Designing a small helical binder for a Paraglaciecola STAS domain

The binder covers a patch of its target, a STAS domain-containing protein from Paraglaciecola, where a helix with exposed hydrophobic side chains lies beside strands and loops dotted with acidic residues.

Target sequence: MCITFTHEVDKANKLLICEVKGLVETSLDAEHLLKNVVKLAGKGQVKNVVVDVTELSIGYSSMHMANLMLTMQNEGWLVDIKIARIVEPKDNAQNLVGEMAEKYNLPIKNFDNRSDALIWLLFNK

Starting binder, 66 residues: LKLTKEDIELIKKPMRVIAFVARKVANGGGSSRKWTLDDLARIQAHFKKALKEIVKERKKDEAENN

Folding the sequences together gives this model.
């Protein structure tokens, strides 16, 4: 099983939409996925990203997750970008990602639906 | 009511988002549907709220000029 990653840029709304499926076995794999999202946003000249992770499983520890969050914060990977993550509400591992992102003051927020994600990204001032 | 240039831009953004979501809903006729009519309804409600605020502001301006 490998990771399936698909994306689309909507230029009219300056929005990157991603869908990621499979299993992230290591935090290094998570880092590579995140850096790819940031790279694609830069290429599309967009700052607002929706990532559907409802079919993505996390296979690395909360310790490695916290280390990744700290690295993102310290190295400024997300300085000029906002990421809305679409999650299954019952997915404890994905919920922990959202909680840690908030703890480390990262511009990442979880949503259980796409409309609330779009509202947060595009209309919330 | 006369809309300002800024009002027109504030209307255009929700309209573009509505058009985007509507296209996604319309094109997702397969068994795996990611964009829902509920998504469209929520975005439309947000736009209706924004339009209501613009109308309120223009009515206030008109009252002050009369």

The binder's first helix reaches from target L122 and F123 across N13 to E8. Its second helix rests on target S115, I119 and F123, and the loop between them meets target E19, E55 and R114. Every structure and binding outcome here is a computational prediction, not a measurement. Each trial changes the parent sequence, meaning the best design so far.

Is K34G favourable or unfavourable for binding? Favourable, the prediction says. In the binder's loop, K34 forms salt bridges with target E19 and E55 but sits near the like charge of target K21. Glycine keeps only the backbone hydrogen bond to target R114. Less repulsion or a freer backbone may outweigh the lost bridges in this setting. K34G joins the parent sequence.

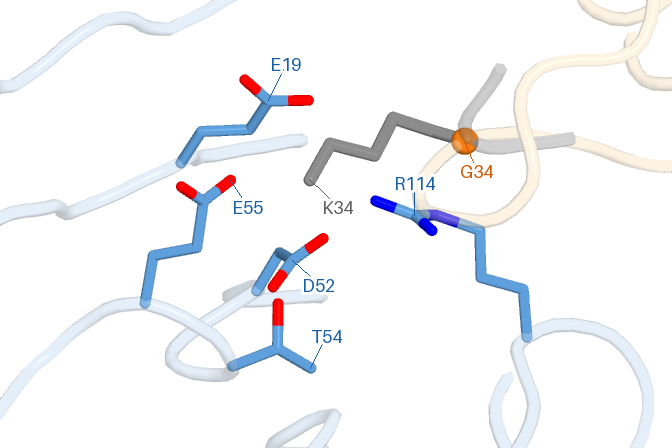
K34G near target E19, E55 and R114, with the old side chain gray, the new one orange and target residues blue. The close-ups each come from a single predicted structure, whose polar contacts are dashed; a bond that most other predictions lack is treated as absent in the text.

Would one expect weaker predicted binding from R16K, F20I and H46L together? Yes, much weaker binding is predicted. In the parent sequence, R16 hydrogen bonds to the backbone of target A12, F20 covers target D10, L15 and I17, and H46 touches target I119 and F123. The variant cannot be placed reliably, and no single change can be blamed yet.

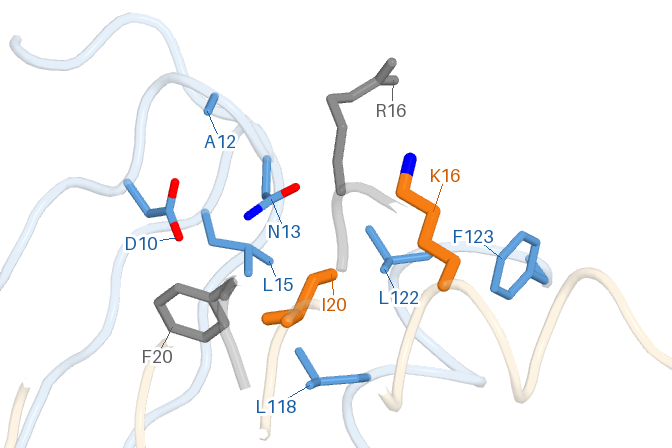
F20I and R16K near target D10, A12, N13 and L15.

Would F20R, R33Y and G34E make a stronger or a weaker candidate? Far weaker, by prediction, with no dependable binding geometry. The changes remove the binder's F20 ring and R33's salt bridge to target E88, and put an acid near acidic target residues. Any of these could contribute.

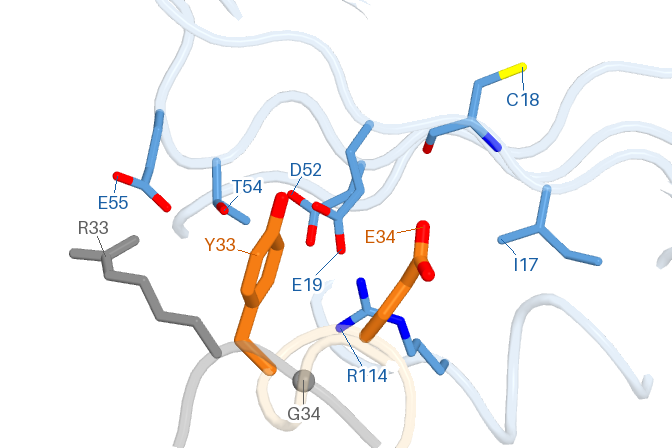
R33Y and G34E, overlaid on the parent's pose, near target E19, E55 and R114.

Are K13R, R16Y and V17L predicted to strengthen or weaken binding? To weaken it. On the first helix, R13 keeps the hydrogen bond to target L122 but leaves F123, and Y16 loses the bond to target A12. Binder L17 gains contacts with target N13, L118 and L122, while F20 slips off target L15. Extra packing in one place does not ensure a better design.

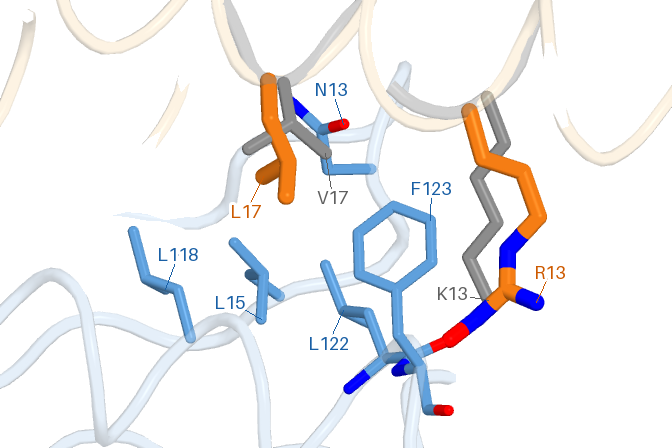
V17L and K13R near target N13, L118, L122 and F123.

Can I43F be regarded as beneficial? No, it is predicted to be detrimental. On the second helix, I43 fits against target S115, L118 and I119. Phenylalanine reaches target F123 but leaves L118, while binder H46 loses target F123, and binder R16 and D39 lose hydrogen bonds. The ring may crowd its neighbours.

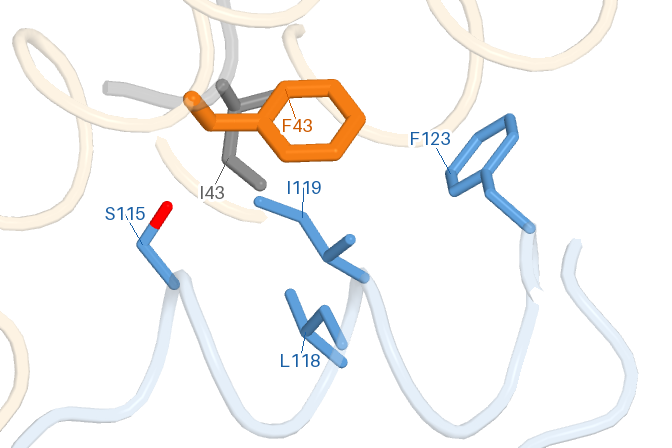
I43F among target S115, L118, I119 and F123.

Is H46L alone favourable or unfavourable? Strongly unfavourable for predicted binding. Binder H46 lies against target I119 and F123, and with leucine no convincing complex emerges. Although those partners are hydrophobic, histidine's flat shape or polarity apparently suits the site better.

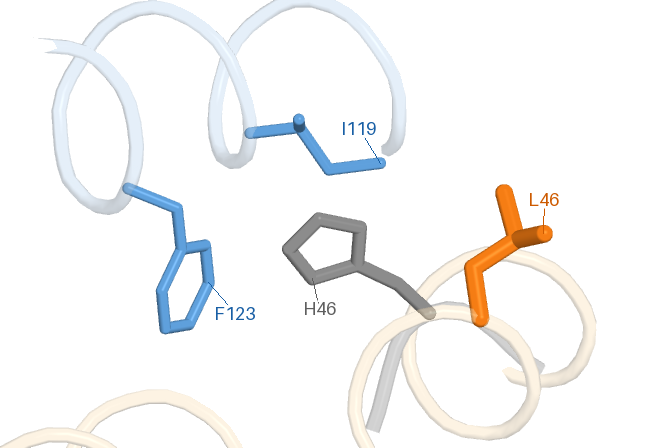
H46L, overlaid on the parent's pose, beside target I119 and F123.

Should the R16A variant be expected to bind less well? Yes, weaker binding is predicted. Alanine keeps the backbone hydrogen bond to target N13 but cannot replace arginine's bond to target A12. Several second-helix contacts also disappear, so the cost may extend beyond one bond.

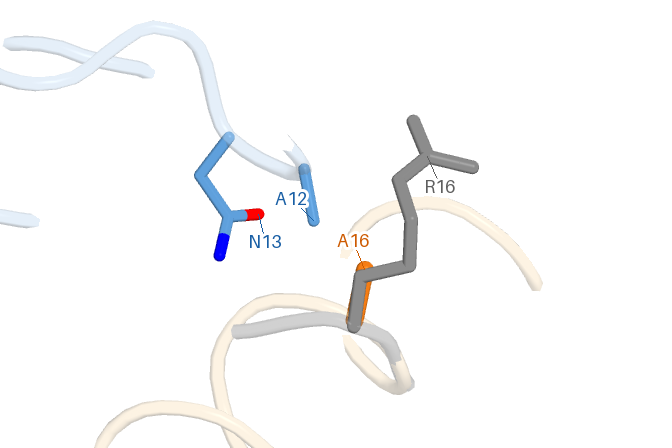
R16A beside target A12 and N13.

Would K13M make a stronger or a weaker candidate? Weaker, the modelling suggests. Methionine still lies against target L122 and F123, but cannot donate lysine's hydrogen bond to the L122 backbone. Hydrophobic contact alone seems insufficient here.

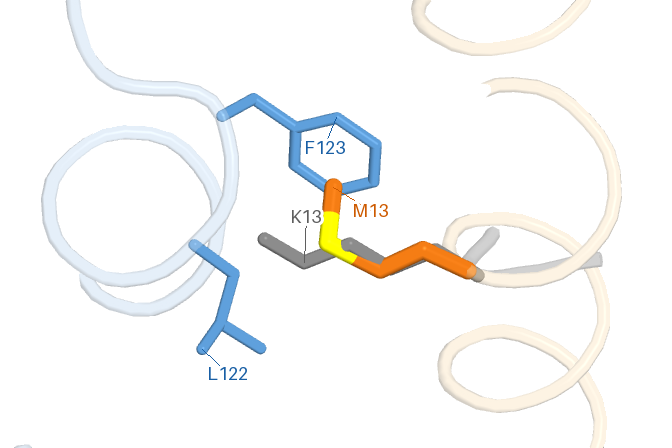
K13M beside target L122 and F123.

Is A45K predicted to strengthen or weaken binding? Neither; predicted binding stays about the same. At this second-helix position, neither residue makes lasting contact with the target, which probably explains the tolerance. The change is not kept.

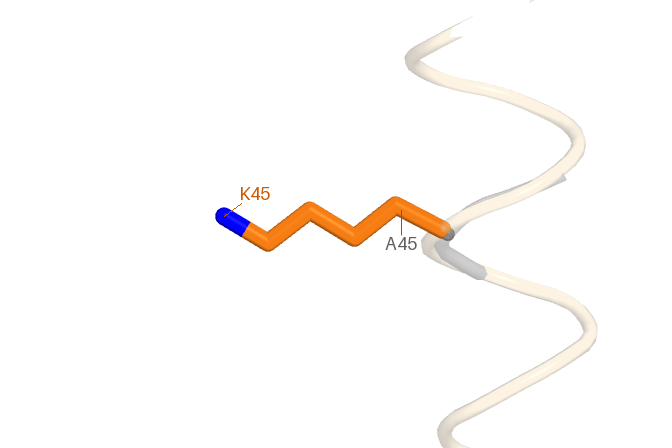
A45K, with no target residue close enough to draw.

Can K13Q be counted as beneficial? No, it is computed to be inconsequential. Glutamine gives up packing against target L122 but keeps the hydrogen bond to its backbone and the contact with target F123. Set beside methionine, this suggests that donating the bond matters more than positive charge. The parent sequence retains lysine.

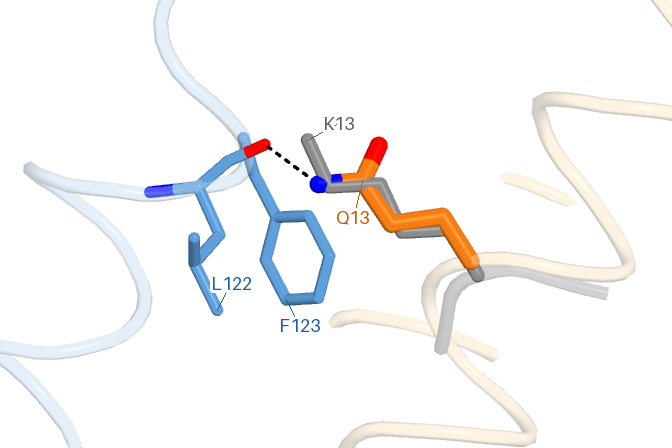
K13Q beside target L122 and F123.

Is G34W favourable or unfavourable? Highly unfavourable in the prediction, which finds no trustworthy arrangement of the pair. Binder G34 meets target R114 through its backbone, and tryptophan may be too bulky for the loop to hold that position.

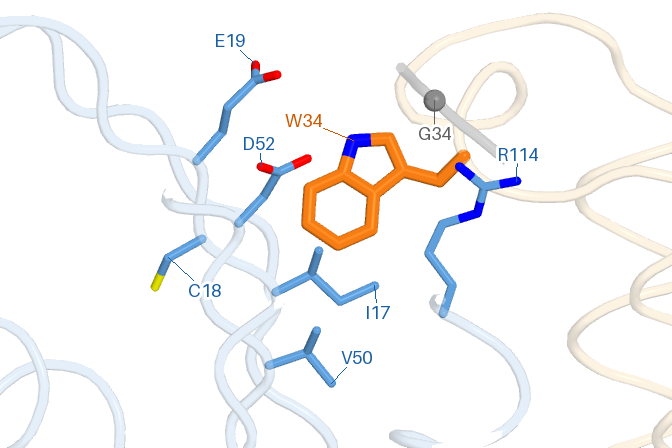
G34W near target I17, E19, D52 and R114.

Would one anticipate poorer predicted binding with K13G, R16E and R42L? Yes, far poorer binding is predicted, and the binder's placement becomes uncertain. The replaced side chains hydrogen bond to target L122, A12 and N113, respectively. Glycine can also destabilise a helix, but these effects cannot be separated.

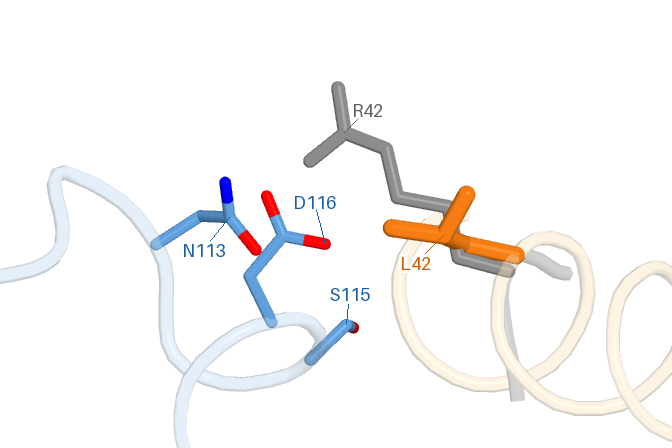
R42L near target N113, S115 and D116.

Would G34K, W35F and L37K give a stronger or a weaker candidate? Weaker, as modelled. The restored lysine pairs with target D52 and E55 but lacks the backbone bond to target R114. Binder F35 keeps tryptophan's contacts with target R114 and L118 and adds I17, while position 37 stays off the interface. Elsewhere, binder K13 loses target F123 and binder I43 loses target I119, which may offset the new bridges.

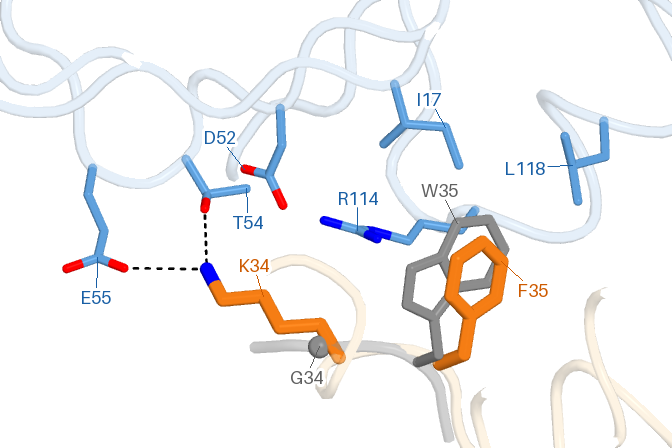
W35F and G34K near target I17, D52, E55, R114 and L118.

Is D39T predicted to strengthen or weaken binding? To weaken it greatly, leaving no well-defined complex. Binder D39 touches target R114 and hydrogen bonds to the backbone of target S115. Aspartate suits the exposed backbone NH groups at the start of a helix, a role that neutral, branched threonine may fill poorly.

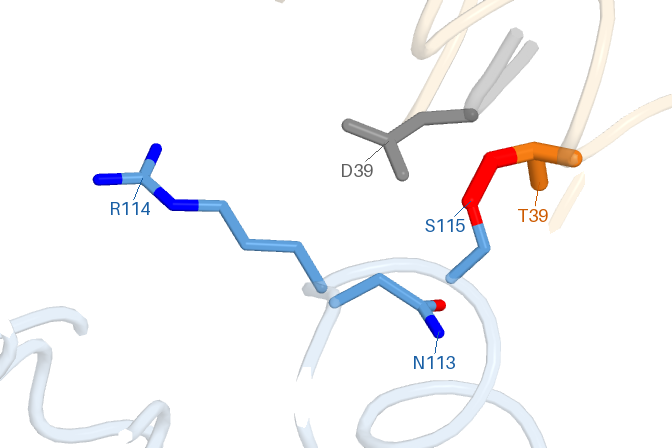
D39T near target N113, R114 and S115.

Can F20N be regarded as helpful? No, it is predicted to be very harmful, and the binder finds no reliable position. Small, polar asparagine probably cannot replace the broad ring that covers target D10, L15 and I17.

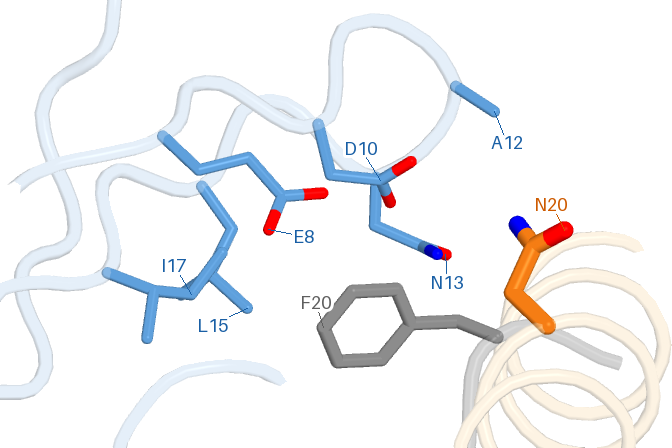
F20N, overlaid on the parent's pose, near target D10, L15 and I17.

Are P14Y, G34K and W35F together favourable or unfavourable? Strongly favourable for predicted binding, and all three enter the parent sequence. Binder Y14 touches target F123, as proline does. K34 combines a salt bridge to target E19 with the backbone bond to target R114, and F35 keeps R114 but leaves target L118. Binder L10 now meets target F123 as H46 leaves it, and binder V17 and R42 gain hydrogen bonds to target N13 and S115.

Replacing proline may let the first helix settle better. However, the earlier variant with G34K and W35F also carries L37K, so the comparison does not isolate P14Y.

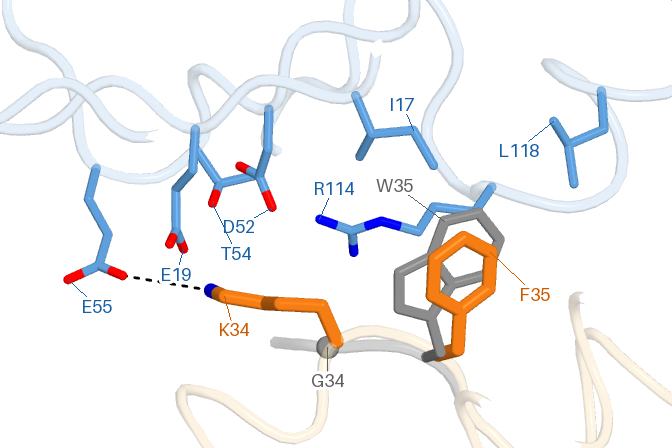
W35F and G34K near target E19, E55, R114 and L118.

Are R16H, F20D and K34N expected to reduce binding? Yes, a large drop is expected, with no credible docked arrangement. Aspartate replaces the binder's ring beside target D10, inviting repulsion, and asparagine cannot form the salt bridge to target E19. Binder R16 bonds to target N13 through its backbone, so the part played by histidine is unclear.

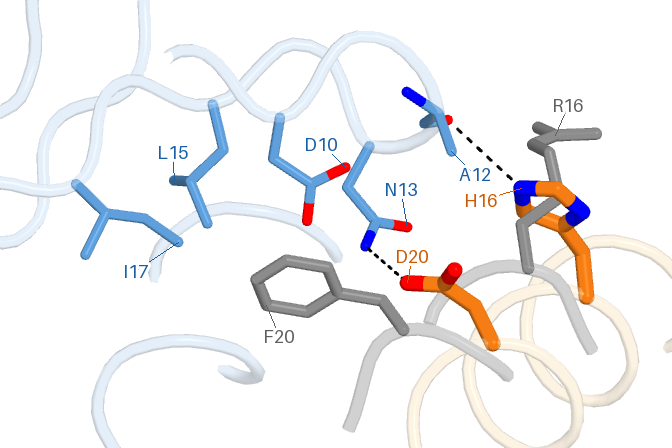
F20D and R16H near target D10, N13 and I17.

Would K13Y be a stronger or a weaker candidate? Much weaker, the prediction indicates. Tyrosine still touches target L122 and F123, but the hydrogen bond to L122 disappears, as do the backbone bonds from binder R16 and V17 to target N13. The ring may nudge the first helix out of place.

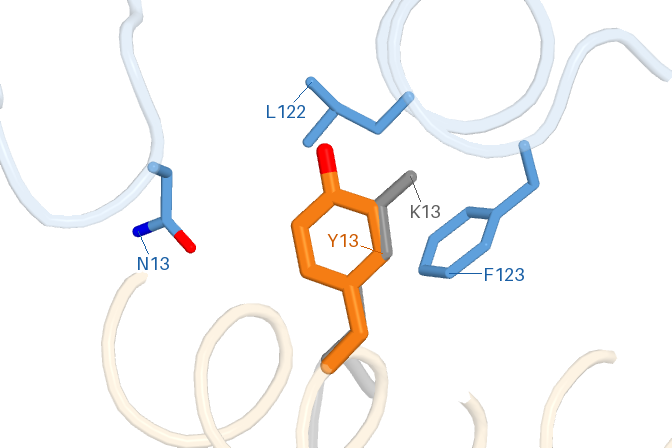
K13Y near target N13, L122 and F123.

Are K13Y, V17L and R42H predicted to strengthen or weaken binding? To weaken it sharply, with no secure placement on the target. In the parent sequence, K13 and V17 hold target L122 and F123, and R42 hydrogen bonds to target S115. K13Y is damaging alone and may be explanation enough.

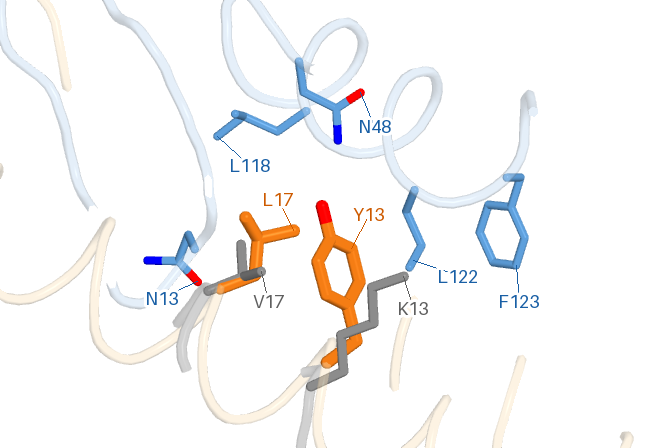
K13Y and V17L near target N13, L118, L122 and F123.

The best design overall carries P14Y and W35F, with position 34 back at its original lysine. It is predicted to bind far better than the start, through a confidently modelled interface.

Final sequence: LKLTKEDIELIKKYMRVIAFVARKVANGGGSSRKFTLDDLARIQAHFKKALKEIVKERKKDEAENN

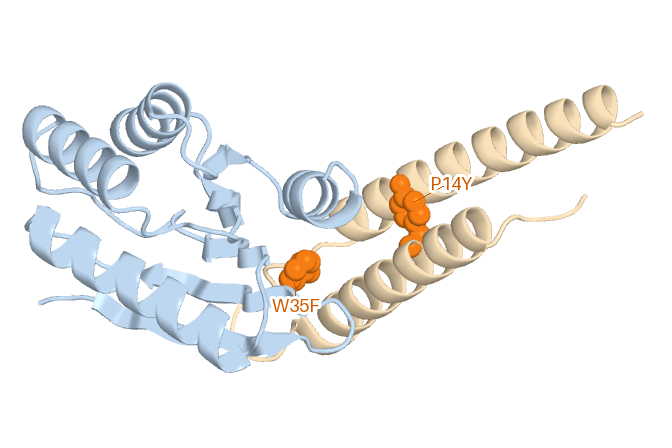
The final complex, with the target pale blue, the binder pale orange and the changed side chains, Y14 and F35, as orange spheres.

The predictions favour a binder that surrounds target F123 with nonpolar surface, supplied here by L10, K13, Y14 and V17. Binder position 13 does best with a slender hydrogen-bond donor, lysine or glutamine, for the backbone of target L122. Further along that helix, arginine is preferred to alanine at 16, and phenylalanine at 20 covers target D10 and I17. On the binder's second helix, the predictions favour aspartate at 39 and isoleucine at 43 against target S115, and histidine at 46 against target I119.

In the binder's loop, glycine or lysine at 34 can keep the backbone bond to target R114, and the best predicted result combines lysine with F35 and Y14. The changes to avoid are methionine or tyrosine at binder position 13, a small polar residue at 20, tryptophan at 34, threonine at 39, phenylalanine at 43 and leucine at 46. On this surface, the predictions generally reward hydrophobic contact only when the nearby hydrogen bonds survive.